Side-chain choices for a minibinder against a THUMP domain

An asparagine sits in a loop of the target, just ahead of a strand rich in isoleucine and leucine. The target is the THUMP domain of ribosomal RNA large subunit methyltransferase K/L from Legionella pneumophila. The starting 84-residue minibinder hydrogen-bonds to that asparagine, pairs its first strand with the target's strand, and lays its third helix alongside. All structures and binding effects here are computed, not measured, and may be mistaken.

Target sequence: VIYNLCLWSRLANRIQLILFSGHAAKEQAVHQLCTDFHWQTVFTHDKTIAIEFHGASEQIRNTMFGAQIVKDGIVDHFRRLNGSRPSVDKEKPQILIHAHLKNDILTVSFDL

Starting binder: HNNPFYVKITLNPGYSRNFHRAIRLTEKIAFYFIQWKMTGDRKYLIRTRRFARKIGRAEKKLPKREKRELRRILRIIYRLVSAV

Co-folded model of the target and the binder:
């Protein structure tokens, strides 16, 4: 009965704040969407972040590569804004960013 | 840029139809409250209050366990949208 996990599956309702989505088949498009979003409306640059990237496209076949592109877009945005940047903390980030790429649509969310 | 902030709540299976309705109302409250915080336009605050009354009526139809879960989710949403 325990290995059926029917009750266990009830432990994780997911609450997401959807920040933006857009067409992004290529690395440059993913970066552009991420550098254009106004991250300062969601968090201040003194917060630590981590990126979880899921999915793929023909050009972005590696989730670690996808996560790097998203992170670079965030950093580039803050650098243009005020010369700052958030630090990365992969173990205990204050801000966890989820990026999902499916059918050439990138959806970026803040997980609660 | 084309996508405003909005909250999406993904539920595990097993909740009642009335709970699903209450969650969709919760998403609407979050949406209009965020719009009010971003714009200052009181029409969005009025809509938020209207949907809050609908949630109150919907909550009455829920079994006790689902009332507790709804209240927990509403507290999380309130904290989130207050920070915007």
């Amino acid at each position: 009965v325990i290995y059926n996990l029917c009750l266990w599956s009830r432990l994780a309702n997911r609450i997401q704040l959807i920040l933006f989505s857009g067409h992004a088949a290529k690395e440059q498009a993913v970066h552009q969407l991420c550098t254009d979003f106004h991250w300062q409306t969601v968090f201040t640059h003194d917060k630590t972040i981590a990126i979880e990237f899921h999915g793929a496209s023909e050009q972005i076949r590696n989730t670690m590569f996808g996560a790097q592109i998203v992170k670079d877009g965030i950093v580039d945005h803050f650098r243009r804004l005020n010369g700052s940047r958030p630090s990365v903390d992969k173990e205990k980030p204050q801000i966890l960013i989820h990026a999902h790429l499916k059918n050439d649509i990138l959806t970026v969310s803040f997980d609660l | 840029h084309n996508n405003p902030f909005y909250v999406k709540i993904t539920l595990n299976p097993g909740y009642s139809r009335n709970f699903h309705r209450a969650i969709r109302l919760t998403e609407k409250i979050a949406f209009y409250f965020i719009q009010w915080k971003m714009t200052g336009d009181r029409k969005y605050l009025i809509r938020t209050r209207r949907f809050a009354r609908k949630i109150g009526r919907a909550e009455k139809k829920l079994p006790k366990r689902e009332k507790r879960e709804l209240r927990r989710i509403l507290r999380i949403i309130y904290r989130l949208v207050s920070a915007v």

Each mutant is made from the incumbent, the best design so far, and compared with it. Residues belong to the binder unless marked as the target's.

1. Problem: Strand residue K8 pairs its backbone with target Q16 and rests against target I18; I34, in the first helix, grazes target L17. Does K8E+I34V hold on as well as before? Solution: No, it is predicted to hold far less well. No reliable pose emerges, and neither the charge reversal nor the smaller helix residue can be blamed alone.

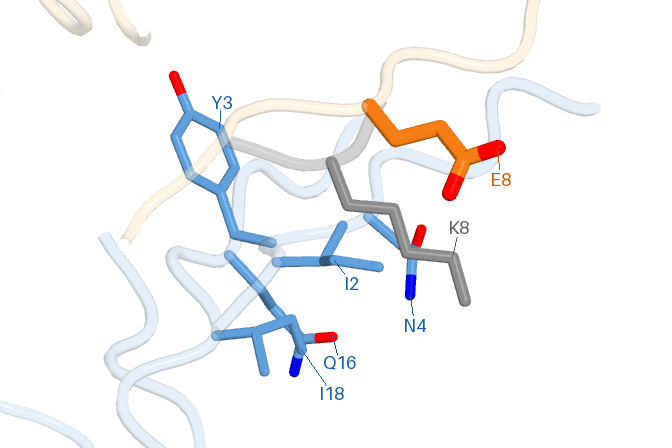
K8E near target Q16 and I18, with the old side chain gray, the new one orange and target residues blue. These views use one predicted model apiece and draw its polar contacts as dashes; the text goes by what most predictions agree on, which may be fewer bonds.

2. Problem: K8 lies against target I18. Does K8Y make the binder stickier? Solution: No, it is predicted to be less sticky. Its pose is uncertain, but lysine's flexible, positively charged chain may suit this spot better than a ring.

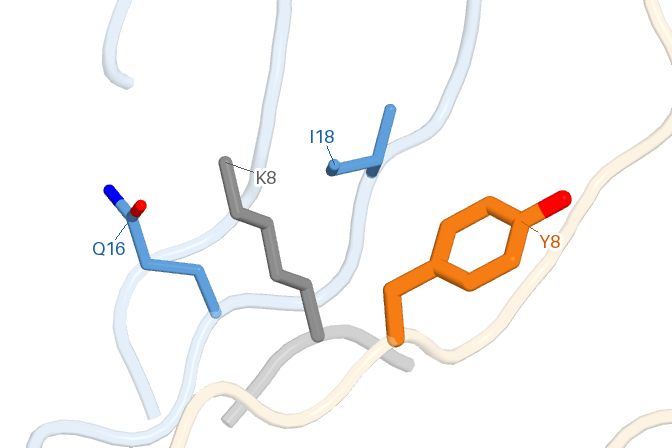
K8Y beside target Q16 and I18.

3. Problem: L80, in the third helix, presses against target L17 and L112. Does L80A leave binding unchanged? Solution: No, predicted binding goes up, and this mutant becomes the incumbent. Alanine still meets target L112, while I77 replaces I9 against target I15. The smaller side chain may let the helix settle more comfortably.

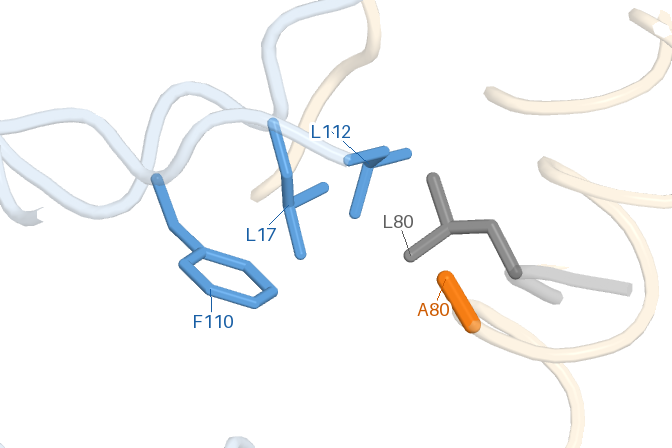
L80A among target L17, F110 and L112.

4. Problem: Loop residue L11 leans on the target's asparagine, N13. Tighter or looser binding after L11V? Solution: Looser, by prediction. Valine keeps that contact and I9 regains target I15, so the contacts do not explain the loss.

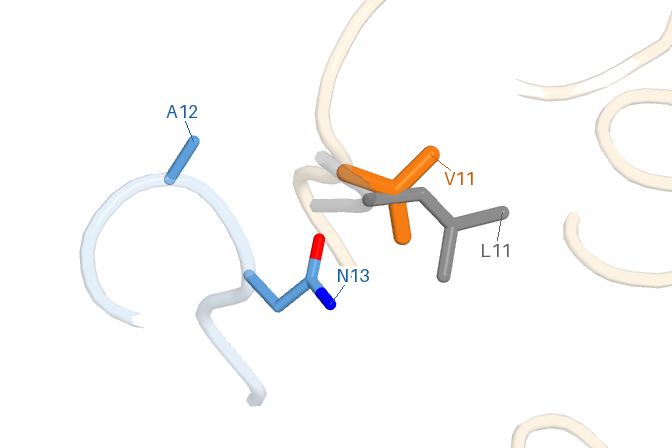
L11V beside target A12 and N13.

5. Problem: Loop residue N3 hydrogen-bonds to target S21, and strand residue Y6 meets target I18 through both backbone and side chain. Is N3T+Y6L an improvement? Solution: No, a predicted regression. Threonine finds no lasting partner, and leucine keeps only the backbone bond. Either lost interaction could be responsible.

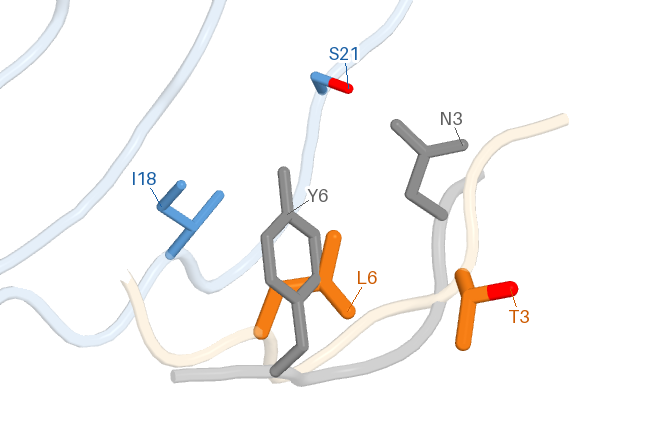
N3T+Y6L with target I18 and S21.

6. Problem: Loop residue N12 hydrogen-bonds to the backbone of target L11 and, through its own backbone, to target N13. Does N12W hold on as well as before? Solution: No, its computed hold is weaker. Yet tryptophan keeps both bonds, adds one to the backbone of target A12, and lies against target W8, L11 and A12. Fitting the large ring may carry a cost that these contacts do not reveal.

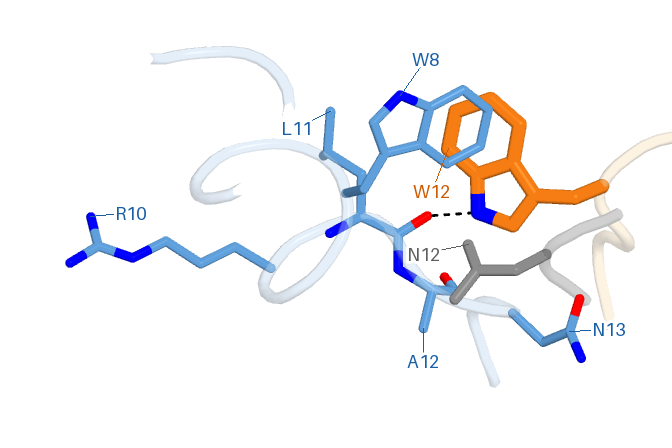
N12W with target W8, L11, A12 and N13.

7. Problem: A83, late in the third helix, only brushes target T41. Does A83H make the binder stickier? Solution: No, it is predicted to be about equally sticky, and A83 stays. Histidine's contact is just as faint, suggesting a peripheral position.

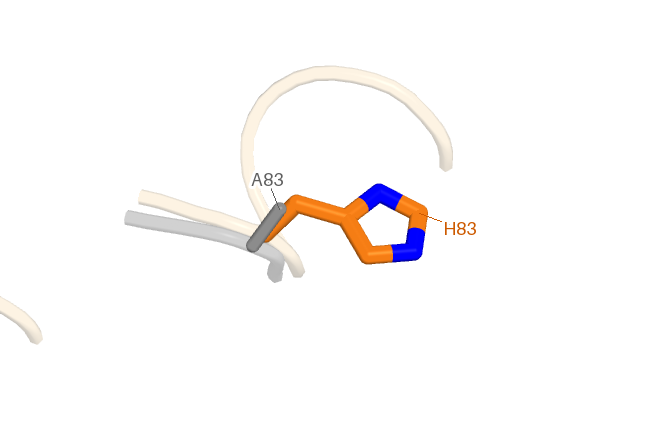
A83H, with no target residue near enough to draw.

8. Problem: Strand residue V7 lightly touches target I15, Q16 and L17. Does V7S leave binding unchanged? Solution: No, predicted binding drops sharply. The mutant has no dependable pose. Valine is nonpolar and favors strands, so a small polar replacement may undermine the strand that pairs with the target.

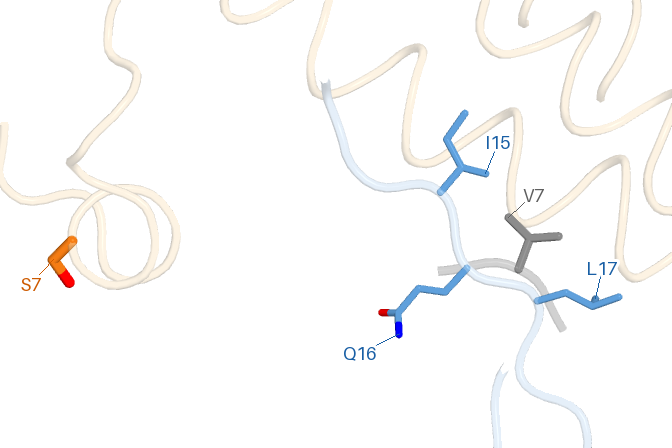
V7S laid onto the earlier design's pose, beside target I15, Q16 and L17.

9. Problem: N12 bonds to target L11 and N13, while the terminal V84 skims target T41. Tighter or looser after N12G+V84L? Solution: Tighter, by prediction, and both edits pass into the incumbent. Glycine keeps only the backbone bond to target N13, and leucine still just skims target T41. Glycine may relax the loop, or leucine may add useful nonpolar surface; their effects cannot be separated.

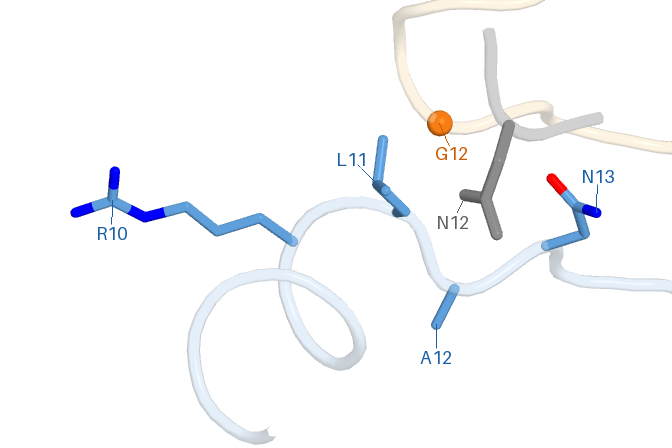
N12G near target L11, A12 and N13.

10. Problem: Y6 pairs with and covers target I18. Does Y6M improve binding? Solution: No, predicted binding is neither better nor worse, so Y6 remains. Methionine preserves both interactions, where leucine earlier kept only the backbone bond. Reach may matter more here than an aromatic ring.

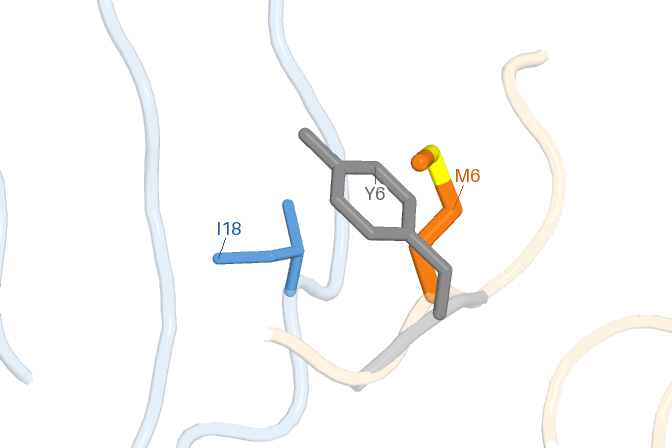
Y6M beside target I18.

11. Problem: I76, in the third helix, sits against target I15 and L112. Does I76Y hold on as well as before? Solution: No, it is expected to hold far less well. Tyrosine touches target L112 and hydrogen-bonds to its backbone but leaves target I15, which I9 now contacts. The new bond apparently cannot replace isoleucine's nonpolar fit.

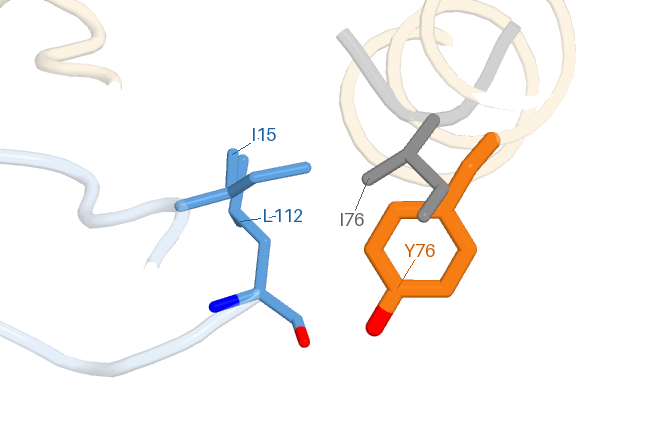
I76Y with target I15 and L112.

12. Problem: V7 makes only glancing contact with target I15, Q16 and L17. Does V7M make the binder stickier? Solution: No, it is modelled as about equally sticky, and V7 stays. Methionine reaches target L17 and L112 without benefit. Taken with V7S, this suggests that being nonpolar matters more here than extra contact.

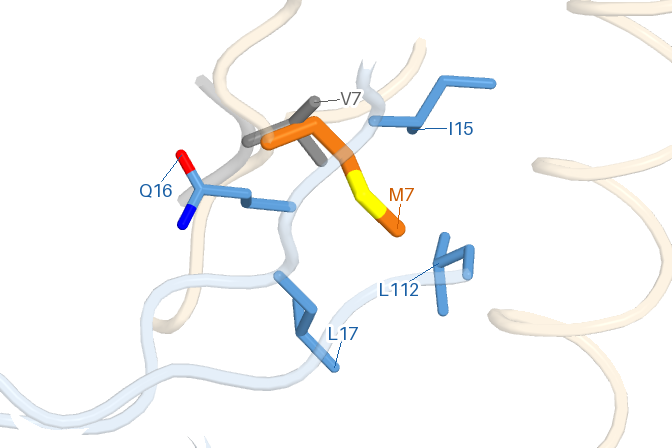
V7M among target I15, Q16, L17 and L112.

13. Problem: F5, in the loop before the first strand, nestles against target L17, L19, F37 and V42. Does F5M leave binding unchanged? Solution: No, predicted binding rises greatly, making this mutant the incumbent. Methionine loses target V42 but keeps the others. Its flexible chain probably fits this hydrophobic patch better than a rigid ring.

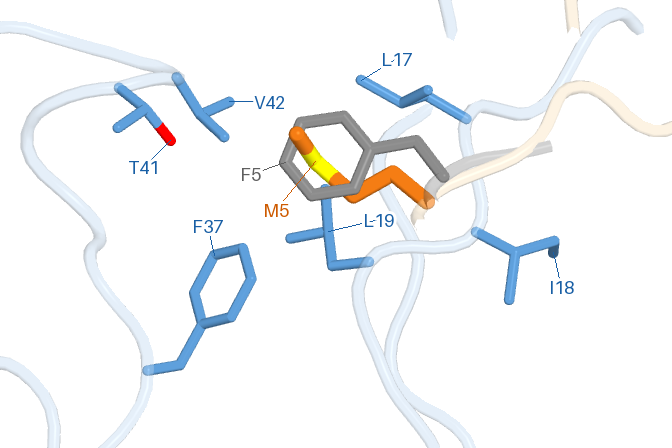
F5M with target L17, L19, F37 and V42.

14. Problem: The terminal L84 now rests on target V42. Tighter or looser after L84Y? Solution: Looser, as computed. Tyrosine touches both T41 and V42 on the target helix, so lost contact is not the explanation. Its bulk or hydroxyl may be unwelcome.

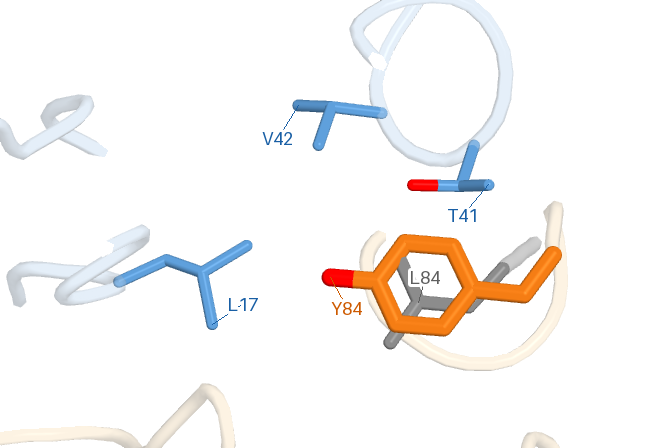
L84Y near target L17, T41 and V42.

15. Problem: I34, in the first helix, scarcely reaches target L17. Is I34E an improvement? Solution: No, a large predicted regression. Glutamate makes no persistent target contact. A charge in nonpolar surroundings may disturb the binder's own packing or be costly to bury near the interface.

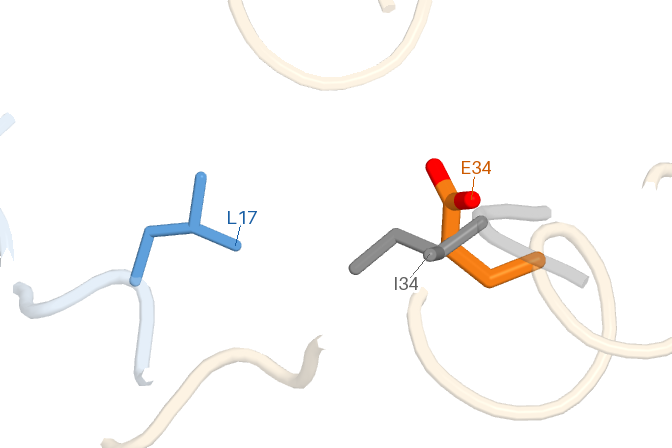
I34E near target L17.

16. Problem: V81, in the third helix, has no lasting contact with the target. Does V81I hold on as well as before? Solution: Yes, just as well by prediction, and V81 is retained. Isoleucine also stays clear of the target, which probably explains why this conservative edit matters little.

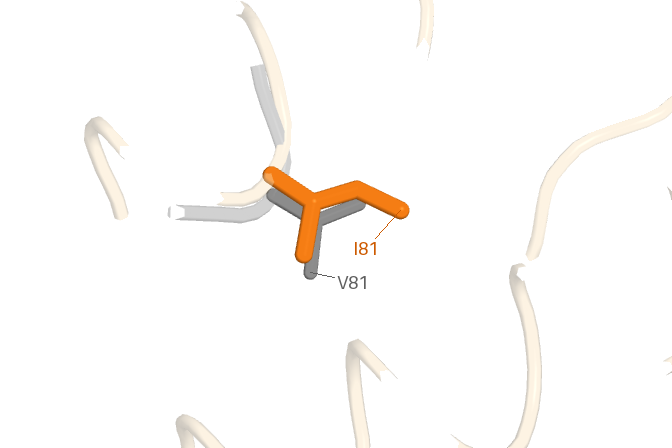
V81I, with no target residue close enough to show.

17. Problem: L84 lies against target V42. Does L84M make the binder stickier? Solution: No, it is predicted to be about equally sticky, so the incumbent stands. M84 meets target L17 instead, and M5 loses that contact. H1 gains contact with target F20 and L33, hydrogen-bonding to the latter's backbone. These gains and losses may cancel.

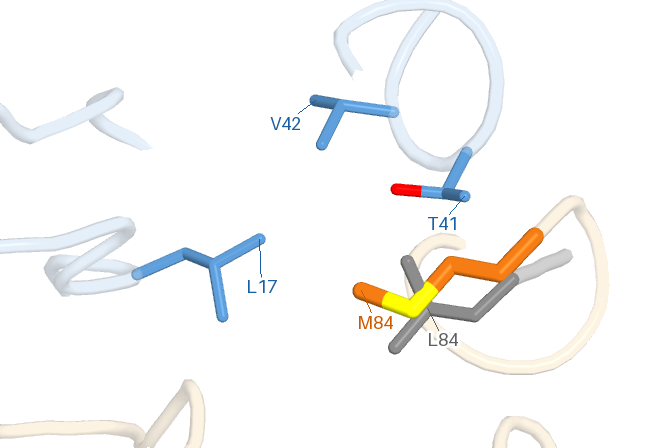
L84M near target L17, T41 and V42.

The best design overall carries F5M+N12G+L80A+V84L. It is predicted to bind far better than the start, and its interface is modelled with confidence.

Final binder: HNNPMYVKITLGPGYSRNFHRAIRLTEKIAFYFIQWKMTGDRKYLIRTRRFARKIGRAEKKLPKREKRELRRILRIIYRAVSAL

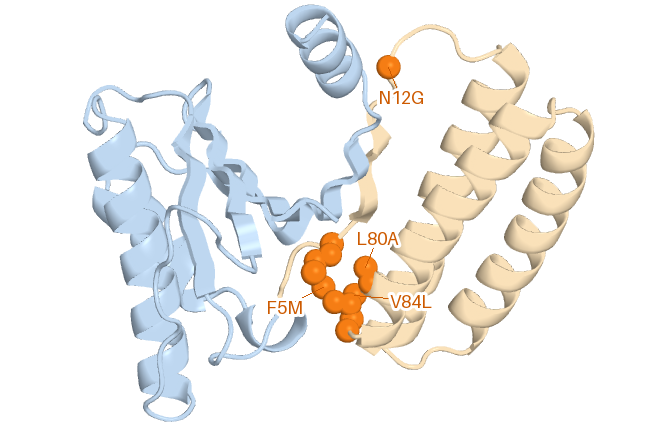
The final complex, with the target pale blue, the binder pale orange and side chains that differ from the start as orange spheres.

The predictions favor a binder strand whose backbone at positions 6, 8 and 10 pairs with target I18, Q16 and R14. Along it, they favor tyrosine or methionine at 6, a nonpolar residue at 7 and lysine at 8. Just before it, methionine at 5 suits the patch of target L17, L19 and F37. Target N13 is held by L11, Y15, E69 and the backbone at 12, where glycine did well together with leucine at 84.

On the third helix, the favored design sets isoleucines 73, 76 and 77 against target I15 and a small alanine at 80 against target L112. Leucine or methionine serves at 84. The predictions disfavor large aromatic replacements at 8, 12, 76 and 84, valine at 11, serine at 7 and glutamate at 34. Across this site, they reward nonpolar side chains that fit more than side chains that simply touch more of the target.